# A minibinder for a Thermoproteota PadR family transcriptional regulator

Target sequence: MFPTIFRGSIRKRGGLRILVLQMLQGSPKNGAEIMDEIERMTWGWWRPSPGSIYPLLSTLVEEGLAVKLNDGRYQLTEKGRSEAAEYSELFAWPIKPRTMDDILNEMESYISYMEDMGKDKIIQYKDRIESIRSRLERLIQ

Starting binder: DQLSEAEAEAFLRREGARIRRVLEARGFDMSNVDADLIIRKILKRNRENGGRSEADLRERFLTLILGAMDNTDPSFQRALAQ

A model of the two together, with the target as the first chain:
């Protein structure tokens, strides 16, 4: 039996891999666009070298996480989107939350949409709606 | 919306703790990441370029933390040494 390290089964894990997966989840990009975007995100502090980026992209393609498009951009496969989603907690949640007005306006918009759907369509959700109502009541007590 | 330097530092320390918890829970080795050094570099750049929002600081800090993990890119190591 061969050790797993000779089979290439050990997935390369690193911060740059996480970052690139996240960037490709947003849109397909070529290697230069990835390097440019990281430079922009760090305000010029750091631009990864081609020697770091292109081998990583090749690995993502070999692992079935990305495909190279005809125009040279890389696009995540469904498997790649699943792996990128594992790190959503890292990138999710706003560093600065929306204002309370923004939150309340959005909630009011959803309520208006539900009212337009009609009671016969929302009655099947009565228990869930009641739970939400109770949580809102507790917020103001 | 621009933070004072004290507010920016406090924010970055909370964000660093969050990032570390999330990554360590997933099995990443964060022992090679010097978050304090990265925070000092961000704050220095922030003074030189004016104040930044929490969103800008988070994006830059998260990017640099991810770059500092097992990254062997000479360009990153040179930037870190400045």
């Amino acid at each position: 039996m061969f050790p797993t390290i000779f089979r290439g089964s050990i997935r390369k894990r690193g911060g740059l891999r996480i970052l690139v997966l996240q960037m490709l989840q947003g849109s397909p990009k070529n290697g230069a666009e990835i390097m440019d975007e990281i430079e922009r995100m760090t305000w010029g502090w750091w631009r990864p070298s081609p020697g770091s980026i292109y081998p990583l992209l090749s690995t993502l393609v070999e692992e079935g996480l990305a495909v190279k498009l005809n125009d040279g951009r890389y696009q995540l496969t469904e498997k790649g989107r699943s792996e990128a989603a594992e790190y959503s907690e890292l990138f999710a949640w706003p560093i600065k939350p929306r204002t309370m007005d923004d939150i309340l306006n959005e909630m009011e918009s959803y309520i208006s949409y539900m009212e337009d759907m009609g009671k016969d369509k929302i009655i099947q959700y009565k228990d869930r709606i009641e739970s939400i109502r109770s949580r809102l009541e507790r917020l103001i007590q | 919306d621009q933070l004072s330097e004290a507010e920016a530092e406090a924010f970055l320390r909370r964000e660093g703790a969050r990032i570390r918890r999330v990554l360590e829970a997933r099995g990443f080795d964060m022992s090679n990441v010097d978050a304090d050094l990265i925070i000092r570099k961000i704050l220095k750049r922030n003074r030189e370029n004016g104040g930044r929002s929490e969103a800008d600081l988070r994006e830059r800090f998260l990017t640099l933390i991810l770059g500092a993990m097992d990254n062997t890119d000479p360009s990153f190591q040179r930037a870190l040494a400045q």

The structures and binding effects described here are plausible, but all are computed rather than measured.

## Helix 3 and its neighbours

The first variant puts leucine in place of the binder's Arg52, phenylalanine in place of Arg58 and tryptophan in place of Glu59, and is predicted to be harmless. Both new rings lie against target Phe91 and Trp93, but backbone hydrogen bonds from Arg58 and a salt bridge to target Arg40 disappear. Gains and losses may cancel. The starting design remains the reference.

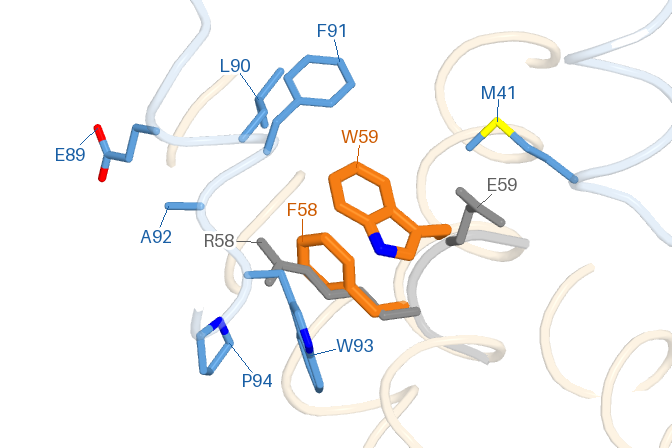
Phenylalanine in place of Arg58 and tryptophan in place of Glu59 near target Met41, Phe91 and Trp93, with old side chains gray, new ones orange and the target blue. The close-ups each come from a single predicted structure, whose polar contacts are dashed; a bond that most other predictions lack is treated as absent in the text.

Glutamine in place of both Ile42 and Glu59, with asparagine in place of Ser75, is predicted to improve binding. Gln42 reaches target Trp45, and Gln59 stays against target Met41 without the salt bridge. Asn75 keeps a hydrogen bond to the target's Arg47 backbone, trading one to Trp46 for contact with Ser49. No single swap can be credited, and all three enter the reference.

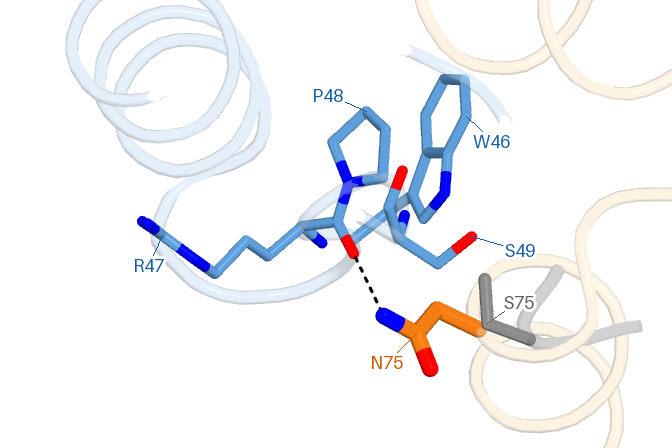
Asparagine in place of Ser75, beside target Trp46, Arg47 and Ser49.

## Helix 1 and the hydrophobic centre

Phenylalanine in place of Val22, asparagine in place of Arg26 and tyrosine in place of Asp70 are predicted to be very harmful. The binder shifts, and helix 1 loses its hold on target Glu89 and Leu90, including Arg26's salt bridge. Positions 22 and 26 now meet the target's N-terminus.

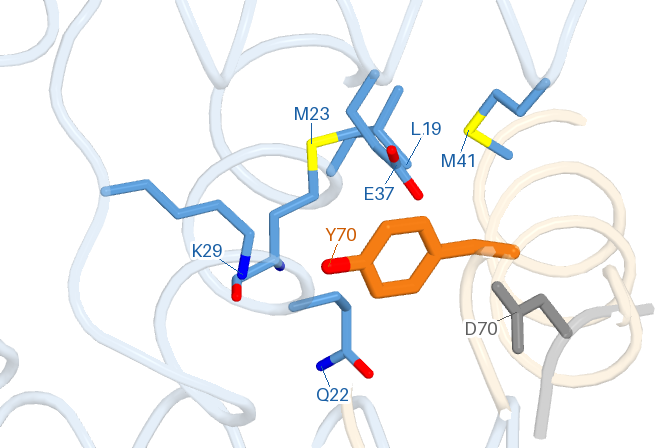
Tyrosine in place of Asp70 near target Gln22 and Met23, with the old binder laid onto the new pose.

With tryptophan in place of Leu64 and glutamine in place of both Leu66 and Met69, predicted binding is severely impaired. No reliable arrangement of the complex emerges. In the reference, Leu64 touches target Thr42 and Trp45, and Leu66 sits among target Ile18, Leu19 and Phe91, so extra bulk and buried polarity are plausible causes.

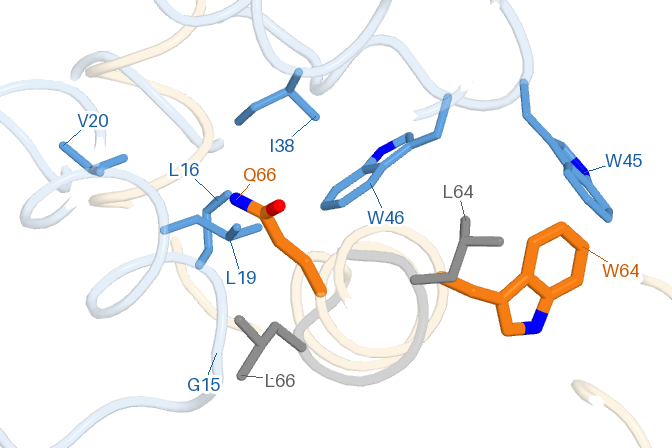
Glutamine in place of Leu66 and tryptophan in place of Leu64, laid onto the earlier pose near target Leu19 and Trp45.

Leucine in place of Phe28, phenylalanine in place of Arg60 and arginine in place of Leu66 are predicted to impair binding. Arg66 finds a hydrogen bond to target Gln22 but brings charge into greasy surroundings. Leu28 leaves target Ile18 and Tyr87, and the binder moves.

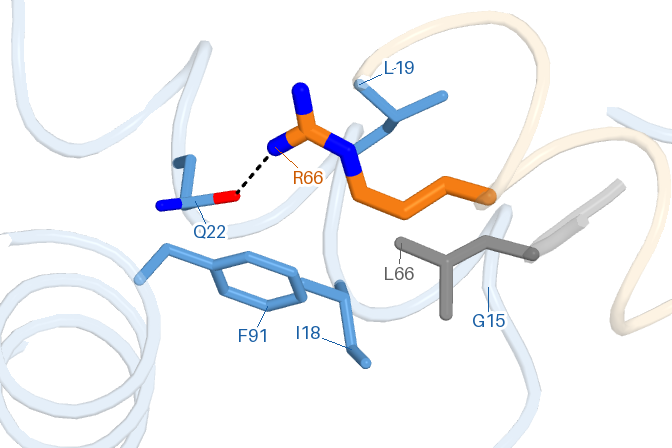
Arginine in place of Leu66, among target Ile18, Leu19, Gln22 and Phe91.

A variant with methionine in place of Phe28, lysine in place of Arg45 and leucine in place of Asp70 is predicted to be harmful. Lys45 still touches target Trp45, and Leu70 moves from target Gly14 to Lys12. Met28 also abandons target Ile18 and Tyr87, suggesting that this site prefers a ring.

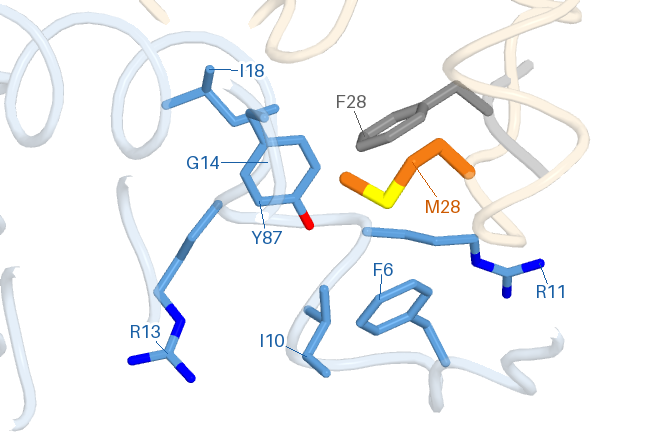
Methionine in place of Phe28, near target Ile10, Ile18 and Tyr87.

Methionine in place of Leu66, tyrosine in place of Phe76 and phenylalanine in place of Ala79 are predicted to be harmless, and the reference stays. Met66 loses target Phe91 but keeps Ile18 and Leu19, while the rings at 76 and 79 touch target Trp46 and Trp45 respectively. A flexible nonpolar chain appears acceptable at 66.

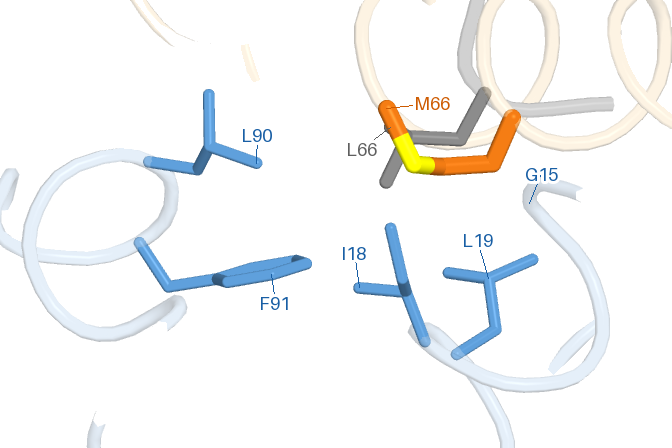
Methionine in place of Leu66, beside target Ile18, Leu19 and Phe91.

## The rim and the glycine turn

Tyrosine in place of Phe11, glutamate in place of Asn49 and valine in place of Met69 are predicted to be helpful. Glu49 gains contact with target Trp43, and Val69 forms a backbone-to-backbone hydrogen bond with target Gly15, where methionine only touched. The binder's Arg60 adds a bond to the target's Thr42 backbone. Tyr11 makes no lasting contact, but all three swaps join the reference.

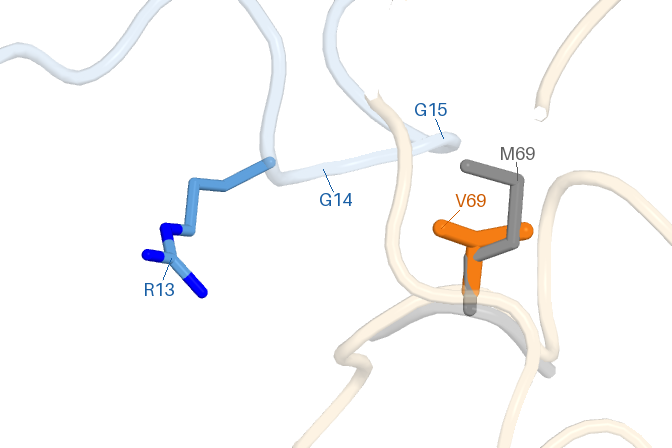
Valine in place of Met69, beside target Arg13, Gly14 and Gly15.

Predicted binding is impaired by glutamine in place of Glu15, isoleucine in place of Val22 and methionine in place of Arg52. Gln15 and Met52 gain contacts with target Trp93 and Trp43 respectively. Ile22 keeps valine's partners, but nearby Arg18 loses its bond to target Leu90, perhaps through crowding.

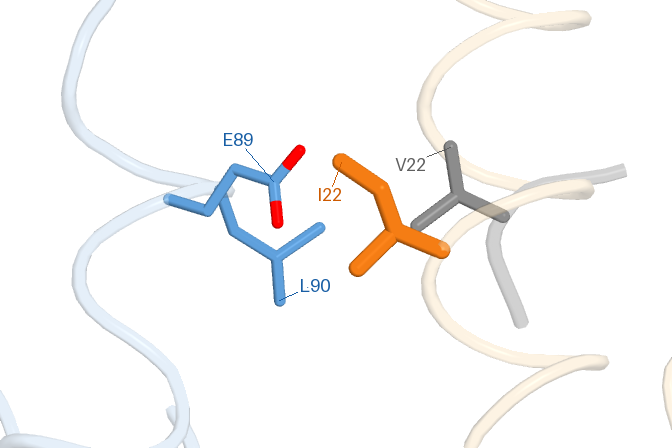
Isoleucine in place of Val22, beside target Glu89 and Leu90.

Arginine in place of Phe28, lysine in place of Glu49 and isoleucine in place of Val69 are predicted to be harmful. Ile69 preserves the backbone bond, but Lys49 lets go of target Trp43. Arg28 hydrogen-bonds to target Tyr87 instead of resting against it, possibly a poor exchange for aromatic packing.

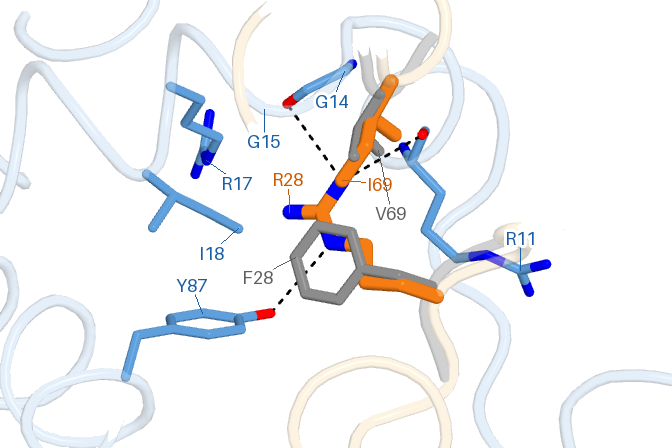
Arginine in place of Phe28 and isoleucine in place of Val69 near target Gly15, Ile18 and Tyr87, with the old binder laid onto the new pose.

## Around the target's tryptophans and Glu89

Histidine in place of Arg18, asparagine in place of Arg26 and leucine in place of Arg58 are predicted to impair binding greatly. Hydrogen bonds to the target's backbone at Glu86, Glu89 and Leu90 vanish, as do the salt bridge and Arg58's contact with target Trp93. The binder shifts, probably because shorter chains lack arginine's reach and charge.

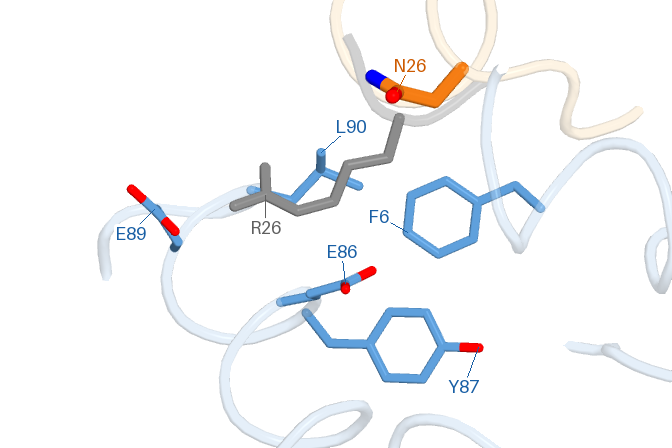
Asparagine in place of Arg26, near target Glu86, Tyr87, Glu89 and Leu90.

Histidine in place of Lys41, lysine in place of Arg45 and threonine in place of Ala55 are predicted to be very harmful. His41 still touches target Trp45, but Lys45 turns toward target Trp43, and the binder's Gln42 and Arg60 also leave Trp45. Thr55 loses target Trp93. Uncovering these large rings may account for the drop.

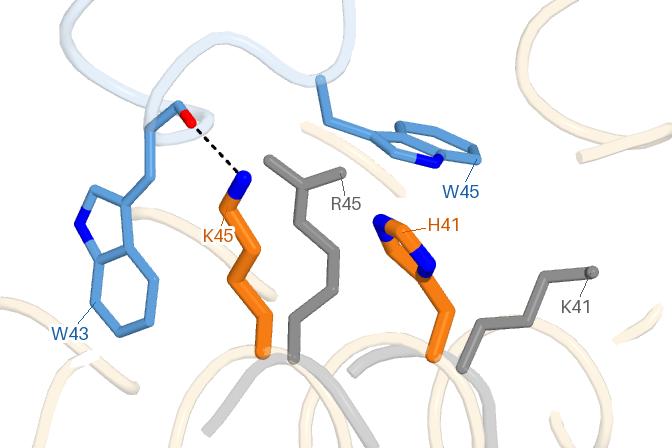
Lysine in place of Arg45 and histidine in place of Lys41 near target Trp43 and Trp45, with the old binder laid onto the new pose.

Isoleucine in place of Val22, glutamate in place of Gln59 and alanine in place of Val69 are predicted to impair binding. The salt bridge to target Arg40 returns and positions 22 and 69 keep their contacts, though Arg60 loses its bond to target Thr42. The contacts offer no clear explanation.

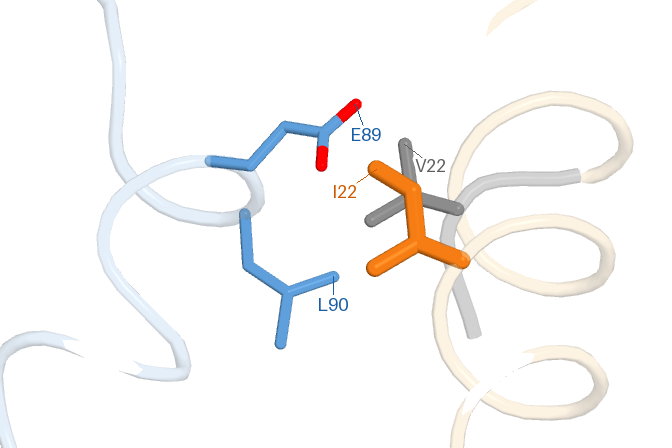
Isoleucine in place of Val22, next to target Glu89 and Leu90.

## Helix 3 and the loop that follows it

A large impairment is predicted with tryptophan in place of Arg60, glutamate in place of Asp70 and methionine in place of Asp73. Met73 forfeits aspartate's hydrogen bonds to target Trp46, Ser49 and Ser52, and Trp60 lacks the bond to target Thr42. The binder shifts, and Glu70's new bonds to the target's Gly15 and Leu16 backbone apparently cannot compensate.

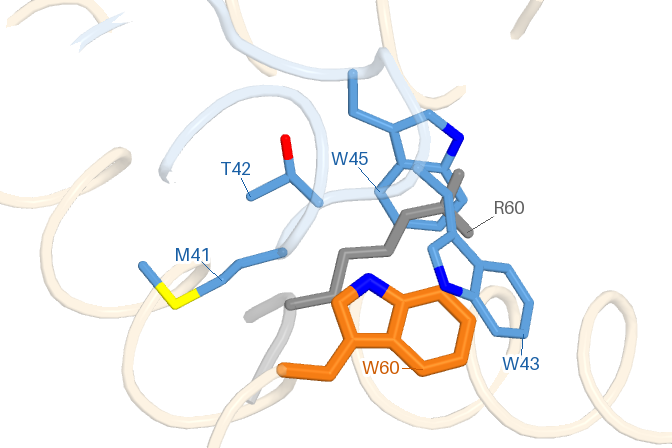
Tryptophan in place of Arg60, among target Thr42, Trp43 and Trp45.

Methionine in place of both Arg58 and Arg60, with lysine in place of Asn71, is predicted to be harmful. The methionines preserve the packing, and Lys71 has no lasting partner. Bonds from binder positions 60 and 69 to the target's backbone disappear, suggesting that packing alone is not enough.

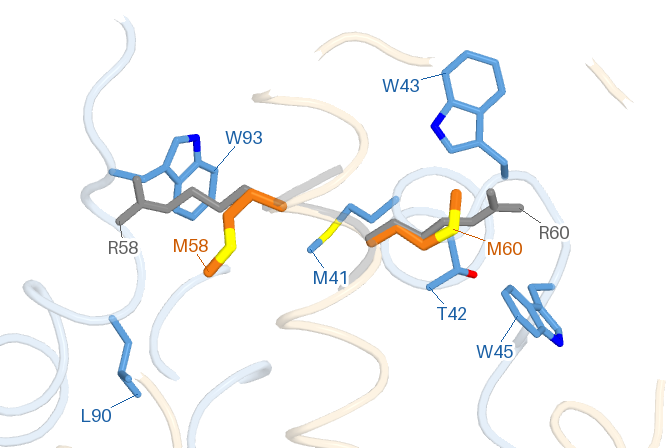
Methionine in place of Arg60 and Arg58 near target Thr42, Trp45 and Trp93, with the old binder laid onto the new pose.

## The face against Leu90 and Phe91

Tyrosine in place of Arg18, glutamine in place of Lys41 and methionine in place of Arg58 are predicted to impair binding. Gln41 and Met58 keep their tryptophan partners, but Tyr18 only grazes target Glu89. Like histidine, it fails to replace arginine's backbone hydrogen bonds, a likely cost.

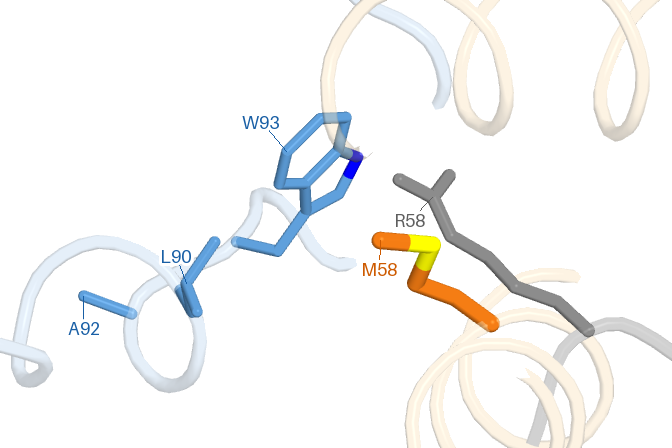
Methionine in place of Arg58, near target Leu90, Ala92 and Trp93.

Phenylalanine in place of both Leu23 and Leu66, with arginine in place of Asp56, is predicted to be very harmful. Arg56 still touches target Trp43. Both rings meet target Ile18 and Phe91, while Arg18's bonds move from target Glu89 and Leu90 to Phe91. The centre may be too tight for two added rings.

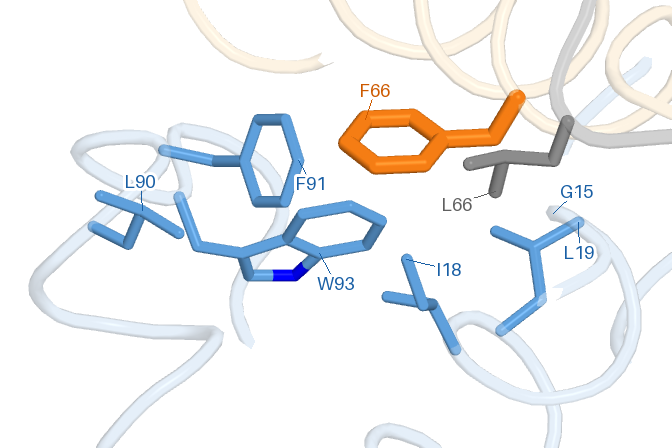
Phenylalanine in place of Leu66, among target Ile18, Leu19, Phe91 and Trp93.

## Helix 4 and nearby positions

Aspartate in place of Glu5, alanine in place of Leu62 and serine in place of Asn75 are predicted to be harmful. Position 5 stays out of contact, while Ala62 loses leucine's packing against target Leu90 and Phe91, probably leaving a gap. Ser75 bonds to target Trp46 instead of Arg47, and Asp73 loses its own bond to that tryptophan.

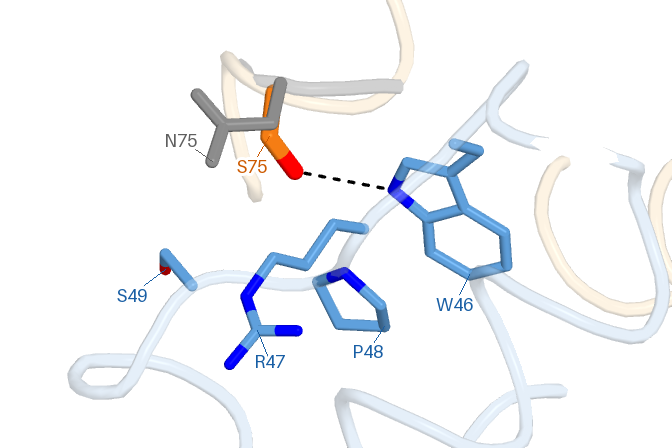
Serine in place of Asn75, beside target Trp46, Arg47 and Ser49.

Glutamate in place of Asp56, histidine in place of Asn71 and glutamine in place of Asn75 are predicted to impair binding. Glu56 keeps target Trp43, and His71 finds no partner. Gln75, perhaps too long, loses the bond to the target's Arg47 backbone, and the bonds from Arg60 and Val69 also go.

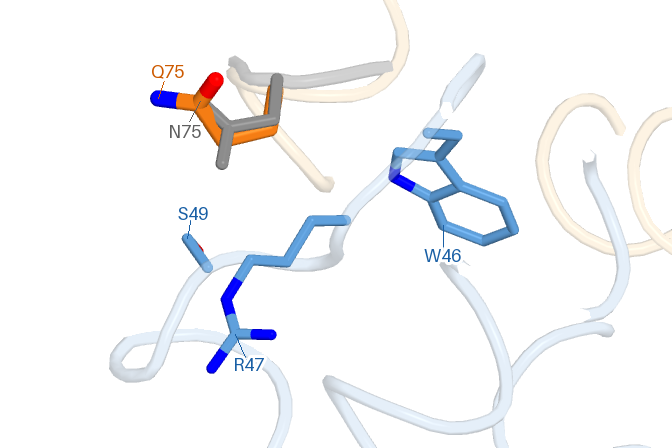
Glutamine in place of Asn75 near target Trp46, Arg47 and Ser49, with the old binder laid onto the new pose.

## The whole interface

The best design carries Tyr11, Gln42, Glu49, Gln59, Val69 and Asn75, and is predicted to bind far better than the start.

Final binder: DQLSEAEAEAYLRREGARIRRVLEARGFDMSNVDADLIIRKQLKRNREEGGRSEADLRQRFLTLILGAVDNTDPNFQRALAQ

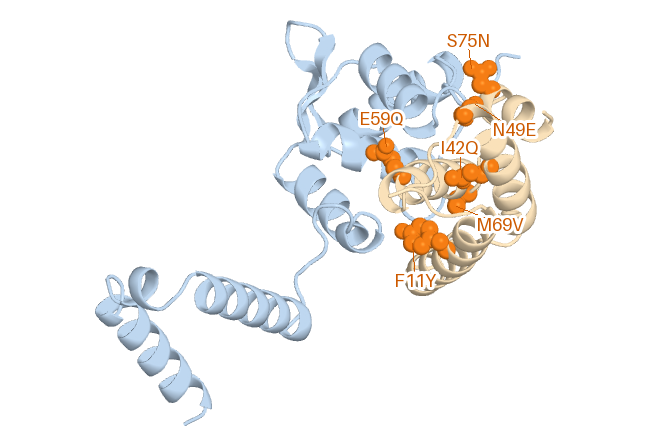
The final complex, with the target pale blue, the binder pale orange and changed side chains as orange spheres.

Because the swaps come in groups, preferences at single positions are inferences. The predictions favor a moderately sized aliphatic centre, with binder Val22, Leu23, Leu62 and Leu66 against target Ile18, Leu19, Leu90 and Phe91, and an aromatic Phe28 beside target Tyr87. Binder Lys41, Gln42, Arg45 and Leu64 cover target Trp45, while Glu49 meets target Trp43.

Around this centre, they favor hydrogen bonds to the target's backbone from binder Arg18, Arg26, Arg60, Val69 and Asn75, with Asp73 engaging the target's serines. They disfavor polar or bulky residues at 66, a small residue at 62, and giving up the arginines at 18, 26 and 60. The salt bridge to target Arg40 appears dispensable.